# Nanobody mutations at a helix and strand of a Rhizobium PepSY protein

A histidine projected from a helix of the target, a PepSY domain-containing protein from Rhizobium, and the starting nanobody (VHH) gathered aromatic and aliphatic side chains around it. CDR2 lay along that helix, while CDR3 paired with a neighbouring strand.

Target sequence: MNATSEQHAISLAKAFATEKGLRFEEPISARHLAVDQYLVTFAVEGASDPNTVIDPPEFIVQVDLGRNEVTLLPAM

Starting nanobody: QVQLQESGGGLVQAGGSLRLSCAASGNISNILFMGWYRQAPGKERELVAGIYVIGLTFYADSVKGRFTISRDNAKNTVYLQMNSLKPEDTAVYYCAVTRLPDDDDLRFYIYWGQGTQVTVSS

A model of the two together, with the target as the first chain:
């Protein structure tokens, strides 16, 4: 239904993270939360290195294409 | 706040080419995305192609290999080169610009052009 919208949300989330100075690495995953709402999960750069402790190893950007909002979700 | 000037549409035979342009002016700081949507009669508006601030490009599957997007940063202008046009590409094409204007503002804003008709005859 929204494969194009998912790709756009992921790309907006990447652009947002880069502009905010957040470092990340692949893979990046997205979950459809609701109509036009996506949770985009990024691995923090270095999280896959067994010699490095990163906590939390991920951050999540919520993209709401219907409300024109992009949000870095708080860590838990 | 952002003005978008589109040009380049028209009537062309199948297999032909057109180049669309969209120049942005006004408050053009903090642009995250510039690109093109299209809307055919009776259909929903769909994202066709675009460029994100980090240089990443997007193309819908239906236009990959035929359309090329490019940007002239000095002119704040995005171009859509449309080759090997098909009747299915007939639509009104809308330039779109997405901005995130403030460091503390989580809301992005989408600005739309007036639209330019592309008609591909068989």
């Amino acid at each position: 239904m929204n494969a194009t919208s998912e790709q756009h949300a992921i790309s907006l989330a990447k652009a947002f993270a880069t502009e905010k100075g957040l470092r990340f690495e692949e893979p990046i995953s997205a979950r459809h939360l609701a109509v036009d709402q996506y949770l985009v999960t990024f691995a923090v750069e270095g999280a896959s290195d067994p010699n490095t402790v990163i906590d939390p190893p991920e951050f999540i950007v919520q993209v709401d294409l219907g409300r024109n909002e992009v949000t870095l979700l708080p860590a838990m | 706040q952002v003005q978008l000037q589109e040009s380049g549409g028209g009537l062309v035979q199948a297999g032909g080419s057109l180049r669309l342009s969209c120049a942005a002016s006004g408050n053009i700081s903090n642009i995250l995305f510039m690109g093109w949507y299209r809307q055919a009669p009776g259909k929903e508006r769909e994202l066709v192609a675009g460029i994100y601030v980090i240089g990443l490009t997007f193309y819908a599957d239906s236009v990959k290999g035929r359309f090329t997007i490019s940007r002239d940063n000095a002119k704040n202008t995005v171009y859509l080169q449309m080759n090997s046009l098909k009747p299915e590409d007939t639509a009104v094409y809308y330039c779109a610009v997405t901005r995130l204007p403030d460091d503390d503002d989580l809301r992005f804003y989408i600005y739309w052009g007036q639209g330019t008709q592309v008609t591909v005859s068989s």

All structures and effects on binding described here were computed, and none was measured. Residues are numbered sequentially along each chain, without an antibody numbering scheme. Every mutation was made in the binder, starting from the best design at that point, called the baseline.

## The strand and the helix face

The variant carrying Arg107 to Asn was predicted to have lower affinity. In CDR3, Arg107 had formed a salt bridge with target Glu69 and rested against target Asn68, although it also lay near the like-charged target Arg67. The variant could not be placed reliably on the target. The salt bridge may have been worth more than the repulsion cost, and Arg107 stayed.

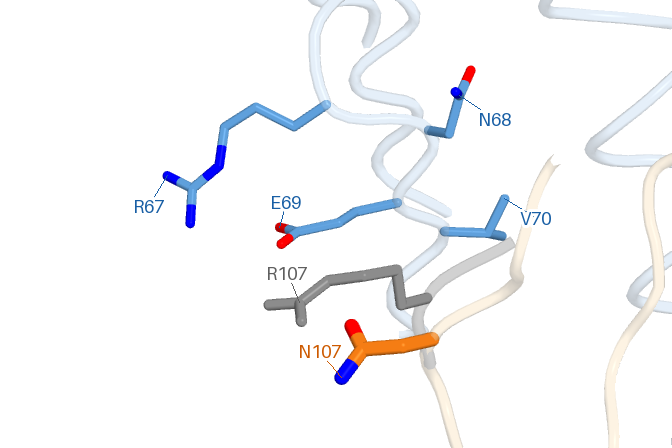
Arg107 to Asn, with the old side chain in gray, the new one in orange, and target Arg67, Asn68, Glu69 and Val70 in blue. The close-ups each come from a single predicted structure, whose polar contacts are dashed; the text goes by what most predictions agree on, which may be fewer bonds.

Phe33 to Val with Phe58 to Tyr rendered the nanobody a weaker predicted binder than the baseline. Phe33 in CDR1 had leaned on target His8, and Phe58 in CDR2 had covered target Thr4 and Gln7. No dependable complex emerged, so the effect of removing one ring could not be separated from that of adding a hydroxyl to the other.

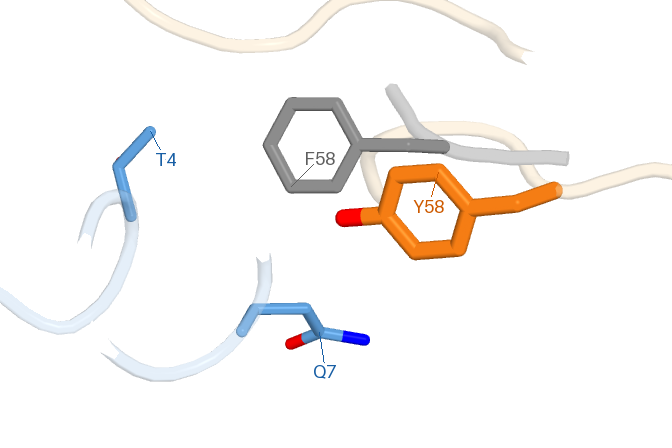
Phe58 to Tyr beside target Thr4 and Gln7.

Leu56 to Asp was expected to raise affinity, and it entered the baseline. This CDR2 leucine had lain against target Ser11, whereas the aspartate formed a salt bridge with target Lys14. Binder Leu32 also gained contact with target Glu19. A carboxylate probably suited this polar, positively charged patch better than a hydrocarbon did.

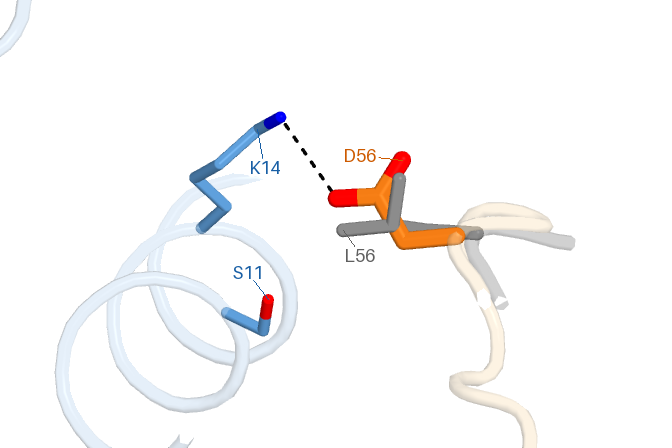
Leu56 to Asp with target Ser11 and Lys14.

When introduced next, Val53 to Ser improved predicted binding and was carried forward. The CDR2 valine had sat against target Ala15, which the serine only grazed, but binder Asp56 gained a hydrogen bond to target Ser11. The benefit may therefore have been indirect, with a smaller residue letting the loop settle differently on the helix.

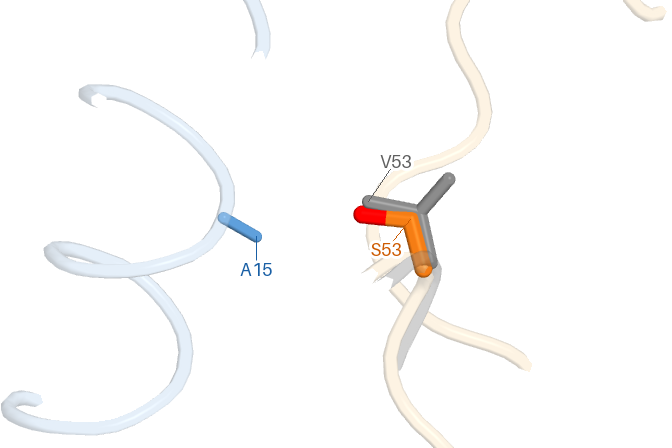
Val53 to Ser next to target Ala15.

## CDR1 and CDR2 along the helix

What Leu32 to Phe did to modelled binding was weaken it. The CDR1 leucine had touched target Ala15, and the ring reached target Leu12 as well. Binder Leu100 and Pro101 also gained contacts, but binder Asn30 left target Glu19 and binder Asp105 lost its salt bridge to target Lys20. The extra bulk seemingly bought local contact at the expense of interactions elsewhere.

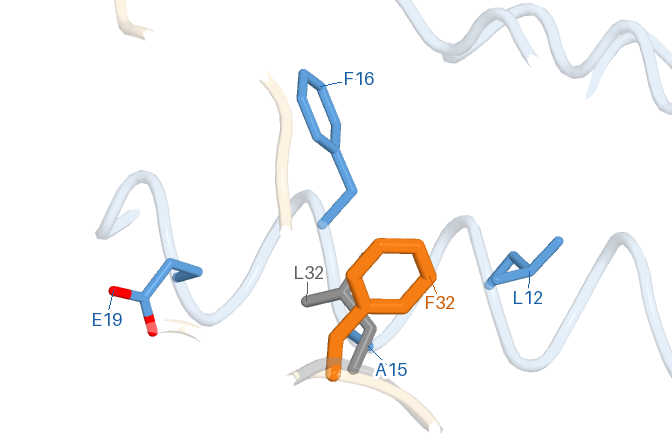
Leu32 to Phe among target Leu12, Ala15, Phe16 and Glu19.

The predicted effect of Leu32 to Val with Tyr52 to Asn was much weaker binding. Val32 still met target Ala15. In CDR2, Tyr52 had hydrogen-bonded to target His8 and spread across target His8, Ser11 and Leu12, whereas Asn52 bonded only to that serine's side chain and backbone. Binder Asp56 lost its own hydrogen bond there. Losing the ring was a plausible cause, though the two mutations were not separated.

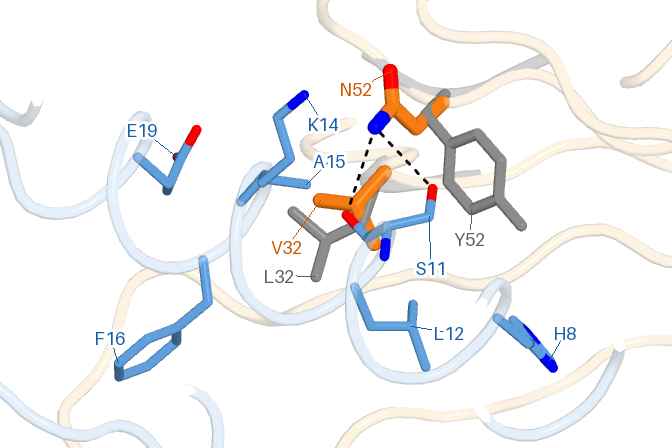
Tyr52 to Asn and Leu32 to Val along the target helix, including His8, Ser11, Leu12 and Ala15.

## Loops spanning helix and strand

The variant combining Asp56 to Phe, Asp104 to Tyr and Leu106 to Phe had far lower computed affinity. Phe56 touched target Ser11 but could offer neither the hydrogen bond to it nor the salt bridge to target Lys14. In CDR3, Tyr104 found no lasting partner where the aspartate had brushed target Lys20. Phe106 kept the backbone hydrogen bond with target Val70 but turned from target Thr71 to Phe16 and Lys20, and the salt bridge from binder Asp105 disappeared. The lost charge pairs probably outweighed the new aromatic contact.

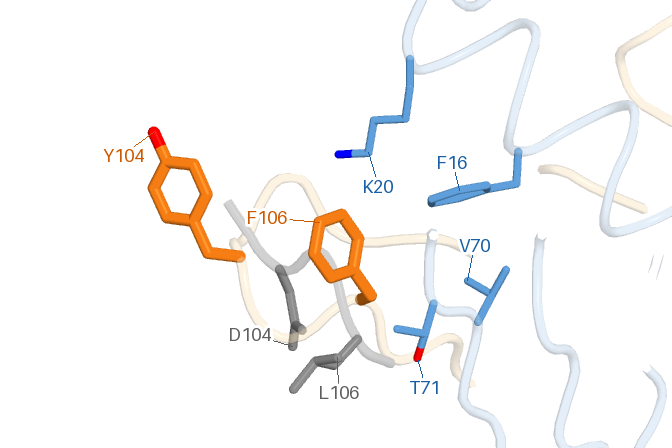
Leu106 to Phe and Asp104 to Tyr with target Phe16, Lys20, Val70 and Thr71.

Together, Ser53 to Thr, Ile54 to Trp and Phe108 to Met made the nanobody a far weaker predicted binder. Ser53 had hardly engaged the helix, but Ile54 had nestled among target Lys14, Ala15 and Thr18, and Phe108 had lain along target Asn68, Glu69 and Val70. Tryptophan may have been too large for the helix surface, but without a trustworthy model of the complex the cause stayed open.

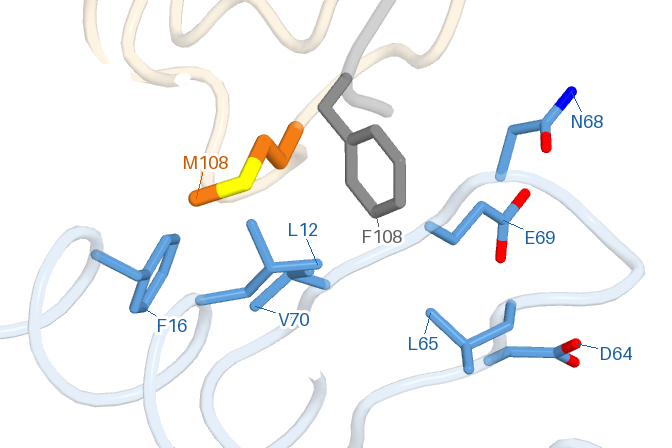
Phe108 to Met near target Leu12, Phe16 and the stretch from Asn68 to Val70.

Phe33 to Asn, Phe58 to Asn and Phe108 to Glu were jointly expected to lower affinity sharply. The first two rings had covered target His8, Thr4 and Gln7, and the third had covered the strand. The variant's position on the target was uncertain. Polar groups are costly to take out of water, and these presumably could not replace so much nonpolar surface.

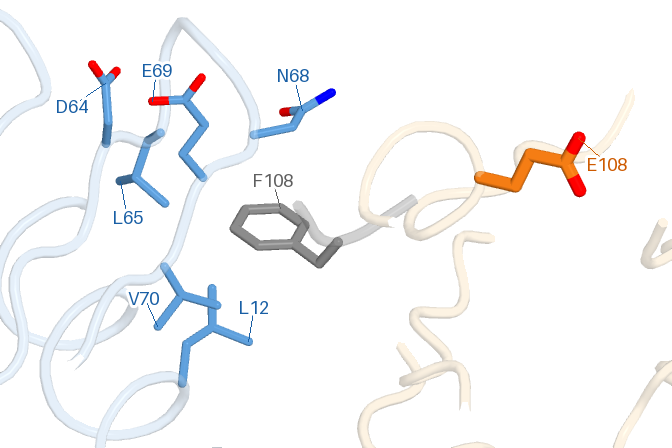
Phe108 to Glu, with the variant laid onto the baseline pose, near target Leu12, Asn68, Glu69 and Val70.

When introduced together, Leu32 to Arg, Leu100 to Tyr and Asp105 to Asn severely impaired predicted binding. The leucines had contacted target Ala15 and Phe16 respectively, and Asp105 had paired with target Lys20. No reliable arrangement was found. Crowding that nonpolar patch with larger, more polar residues and neutralising the aspartate could each have contributed.

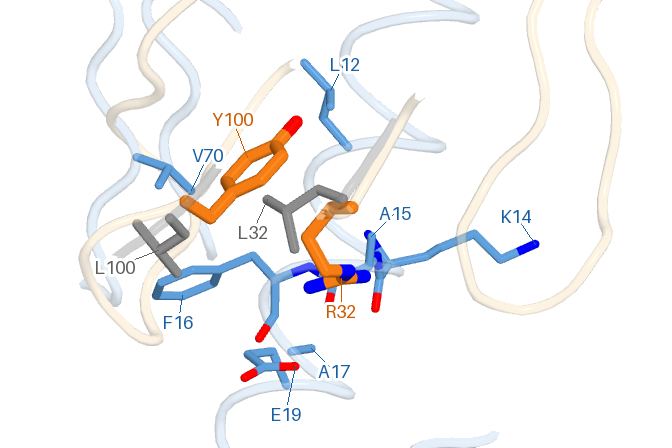
Leu100 to Tyr and Leu32 to Arg, superimposed on the baseline pose, near target Leu12, Ala15, Phe16 and Glu19.

What Phe58 to Val with Leu106 to Ser did to modelled binding was strengthen it, and both joined the baseline. Val58 held on to target Gln7 but no longer reached target Thr4. Ser106 preserved the backbone hydrogen bond with target Val70, which needs no large side chain, and the contact with target Thr71. Binder Asp56 settled against target Ser11. These modest shifts did not clearly explain the gain.

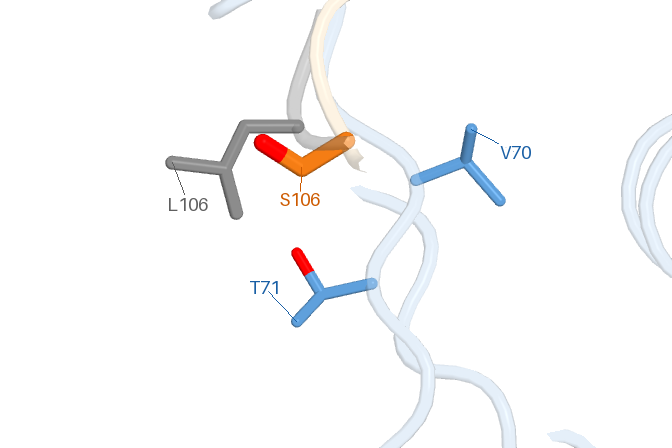
Leu106 to Ser beside target Val70 and Thr71.

## The helix around target Ala15

The computed effect of Leu32 to Phe, tried again on this newer baseline, was much weaker binding. The ring once more added target Leu12 to the existing contact with target Ala15, and binder Asn30 again lost target Glu19. Binder Asp56 also loosened against target Ser11. The repeat suggested that a ring here disturbed its neighbours in either background.

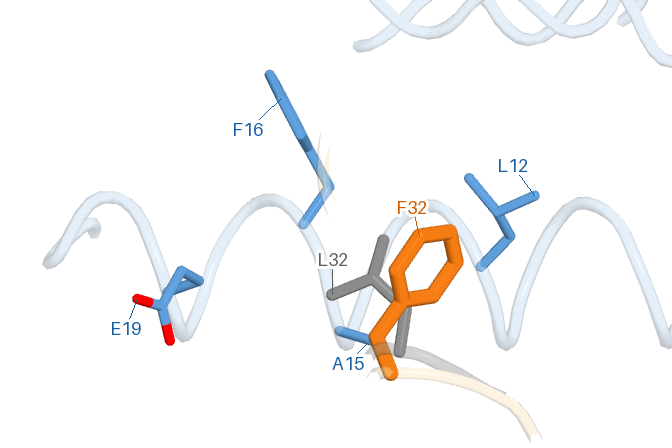
Leu32 to Phe facing target Leu12, Ala15, Phe16 and Glu19.

The variant with Ile54 to Leu was predicted to have far lower affinity. Leucine retained target Lys14 and Thr18 but missed target Ala15, and binder Asp56 sat less snugly on target Ser11. Because the two side chains are isomers, shape was the likely issue: isoleucine branches next to the backbone, which may have put bulk where the small alanine left room.

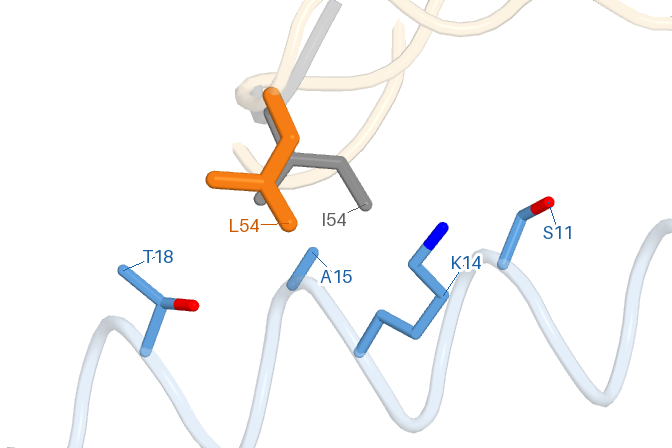
Ile54 to Leu with target Ser11, Lys14, Ala15 and Thr18.

Ile28 to Leu, Asn30 to Ser and Ile54 to Val rendered the nanobody a stronger predicted binder, and all were kept. In CDR1, position 28 had no persistent target contact before or after, while Ser30 hydrogen-bonded to target Glu19, which the asparagine had merely rested against. Val54, branched like isoleucine, retained target Lys14, Ala15 and Thr18, and binder Asp56 added close contact with that lysine. The new hydrogen bond may have helped, but no mutation could be credited alone.

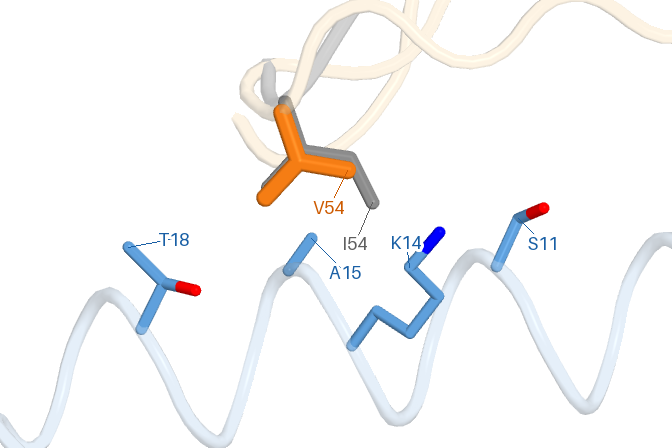
Ile54 to Val with target Ser11, Lys14, Ala15 and Thr18.

## Around target Asn68 and His8

Asp102 to Glu, Phe108 to Met and Tyr109 to Asn, all in CDR3, were expected to raise affinity and became part of the baseline. Asp102 had sat near the like-charged target Glu19, whereas Glu102 had no stable partner. Met108 kept the strand contacts and the backbone hydrogen bond with target Asn68, and its flexible chain also reached target Leu12. Position 109 stayed out of steady contact. Less repulsion and better nonpolar fit were both plausible, and Met108 had evidently been no obstacle here, despite its earlier appearance in a losing combination.

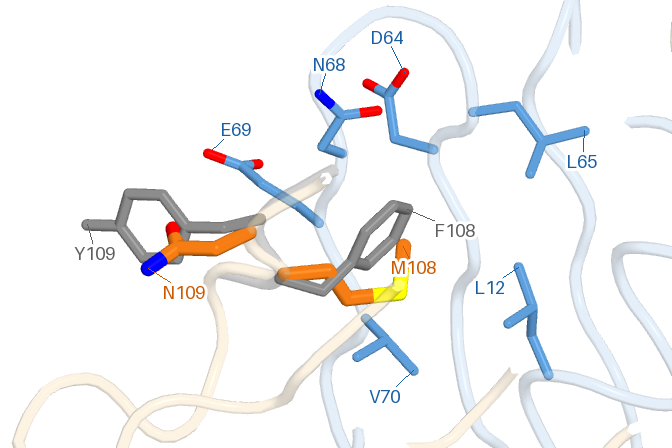
Phe108 to Met and Tyr109 to Asn near target Leu12, Asn68, Glu69 and Val70.

When introduced alone, Tyr52 to Asp impaired predicted binding. The aspartate touched and hydrogen-bonded to target Ser11 but gave up target His8 and Leu12. Binder Phe33 picked up target Ser11 and Leu12, while binder Val54 lost target Lys14 and Ala15. Like asparagine before it, aspartate seemed too short to do the tyrosine's job.

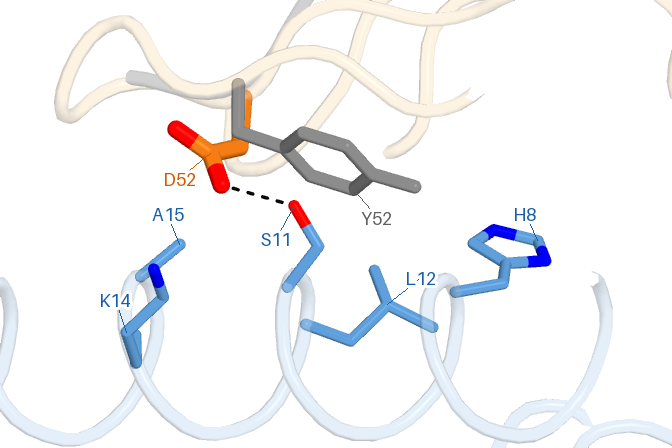
Tyr52 to Asp with target His8, Ser11, Leu12, Lys14 and Ala15.

What Ile110 to Arg did to computed binding was weaken it. The CDR3 isoleucine had pressed against target Asn68, whereas arginine only skimmed target Leu65 and Asn68. Framework Leu47 lost target Thr4, and new contacts from binder Leu32 and Ser106 did not compensate. A compact nonpolar residue probably fitted here better than a long charged one.

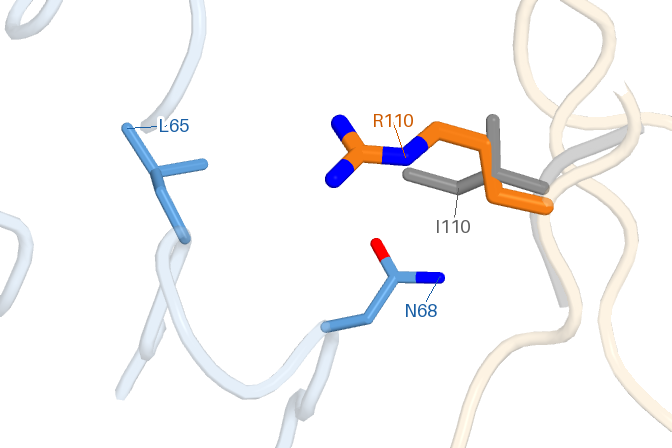
Ile110 to Arg beside target Leu65 and Asn68.

The predicted effect of Tyr52 to Asp, Asp56 to Glu and Ser106 to Arg was much weaker binding. Asp52 lost target His8 and scarcely reached the helix. Glu56 kept the salt bridge to target Lys14 but lost target Ser11, and binder Val54 again shed contacts. Arg106 retained its backbone pairing and added a salt bridge to target Glu69 and a hydrogen bond to target Thr71. Gains on the strand apparently could not offset a looser hold on the helix.

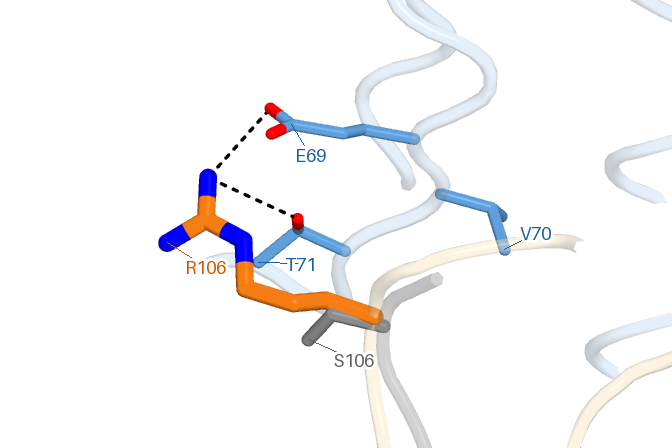
Ser106 to Arg with target Glu69, Val70 and Thr71.

The variant pairing Phe33 to Leu with Tyr59 to Trp had far lower predicted affinity. Leu33 made only glancing contact with target His8, where the ring had rested, and CDR2 position 59 remained at the fringe of target Thr4. Binder Leu47 lost that threonine, and binder Met108 lost target Glu69. Uncovering the histidine was a reasonable explanation, although Phe33 was never mutated alone.

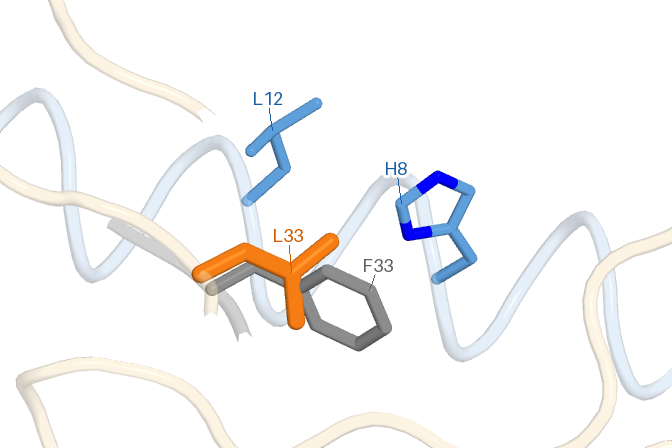
Phe33 to Leu with target His8 and Leu12.

## The whole interface

The best design was predicted to bind far better than the starting nanobody, with a confidently modelled interface. It carried Leu28 and Ser30 in CDR1; Ser53, Val54, Asp56 and Val58 in CDR2; and Glu102, Ser106, Met108 and Asn109 in CDR3.

Final sequence: QVQLQESGGGLVQAGGSLRLSCAASGNLSSILFMGWYRQAPGKERELVAGIYSVGDTVYADSVKGRFTISRDNAKNTVYLQMNSLKPEDTAVYYCAVTRLPEDDDSRMNIYWGQGTQVTVSS

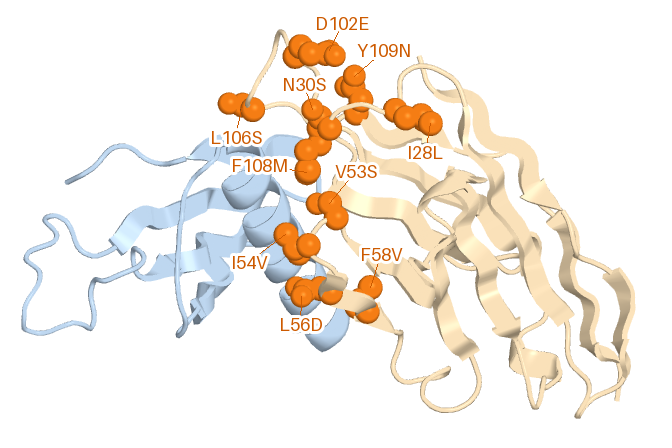
The final complex, with the target in pale blue, the binder in pale orange and the side chains that differ from the start as orange spheres.

On the helix, the predictions favored aromatic cover for target His8 from binder Tyr52 and probably Phe33. They favored an aspartate at binder position 56, able to engage both target Ser11 and Lys14, and a small serine at 53. Around target Ala15 they preferred leucine at 32 and valine or isoleucine at 54. The best design also matched target Phe16 with Leu100, target Glu19 with Ser30 and target Lys20 with Asp105.

On the strand, favored designs kept backbone hydrogen bonds from binder positions 106 and 108, with serine sufficient at the first and a sizeable nonpolar residue at the second. Arginine was preferred to asparagine at 107, and isoleucine to arginine at 110. The predictions argued against short polar residues at 52, a ring at 32, leucine at 54, and trading established helix contacts for new ones elsewhere.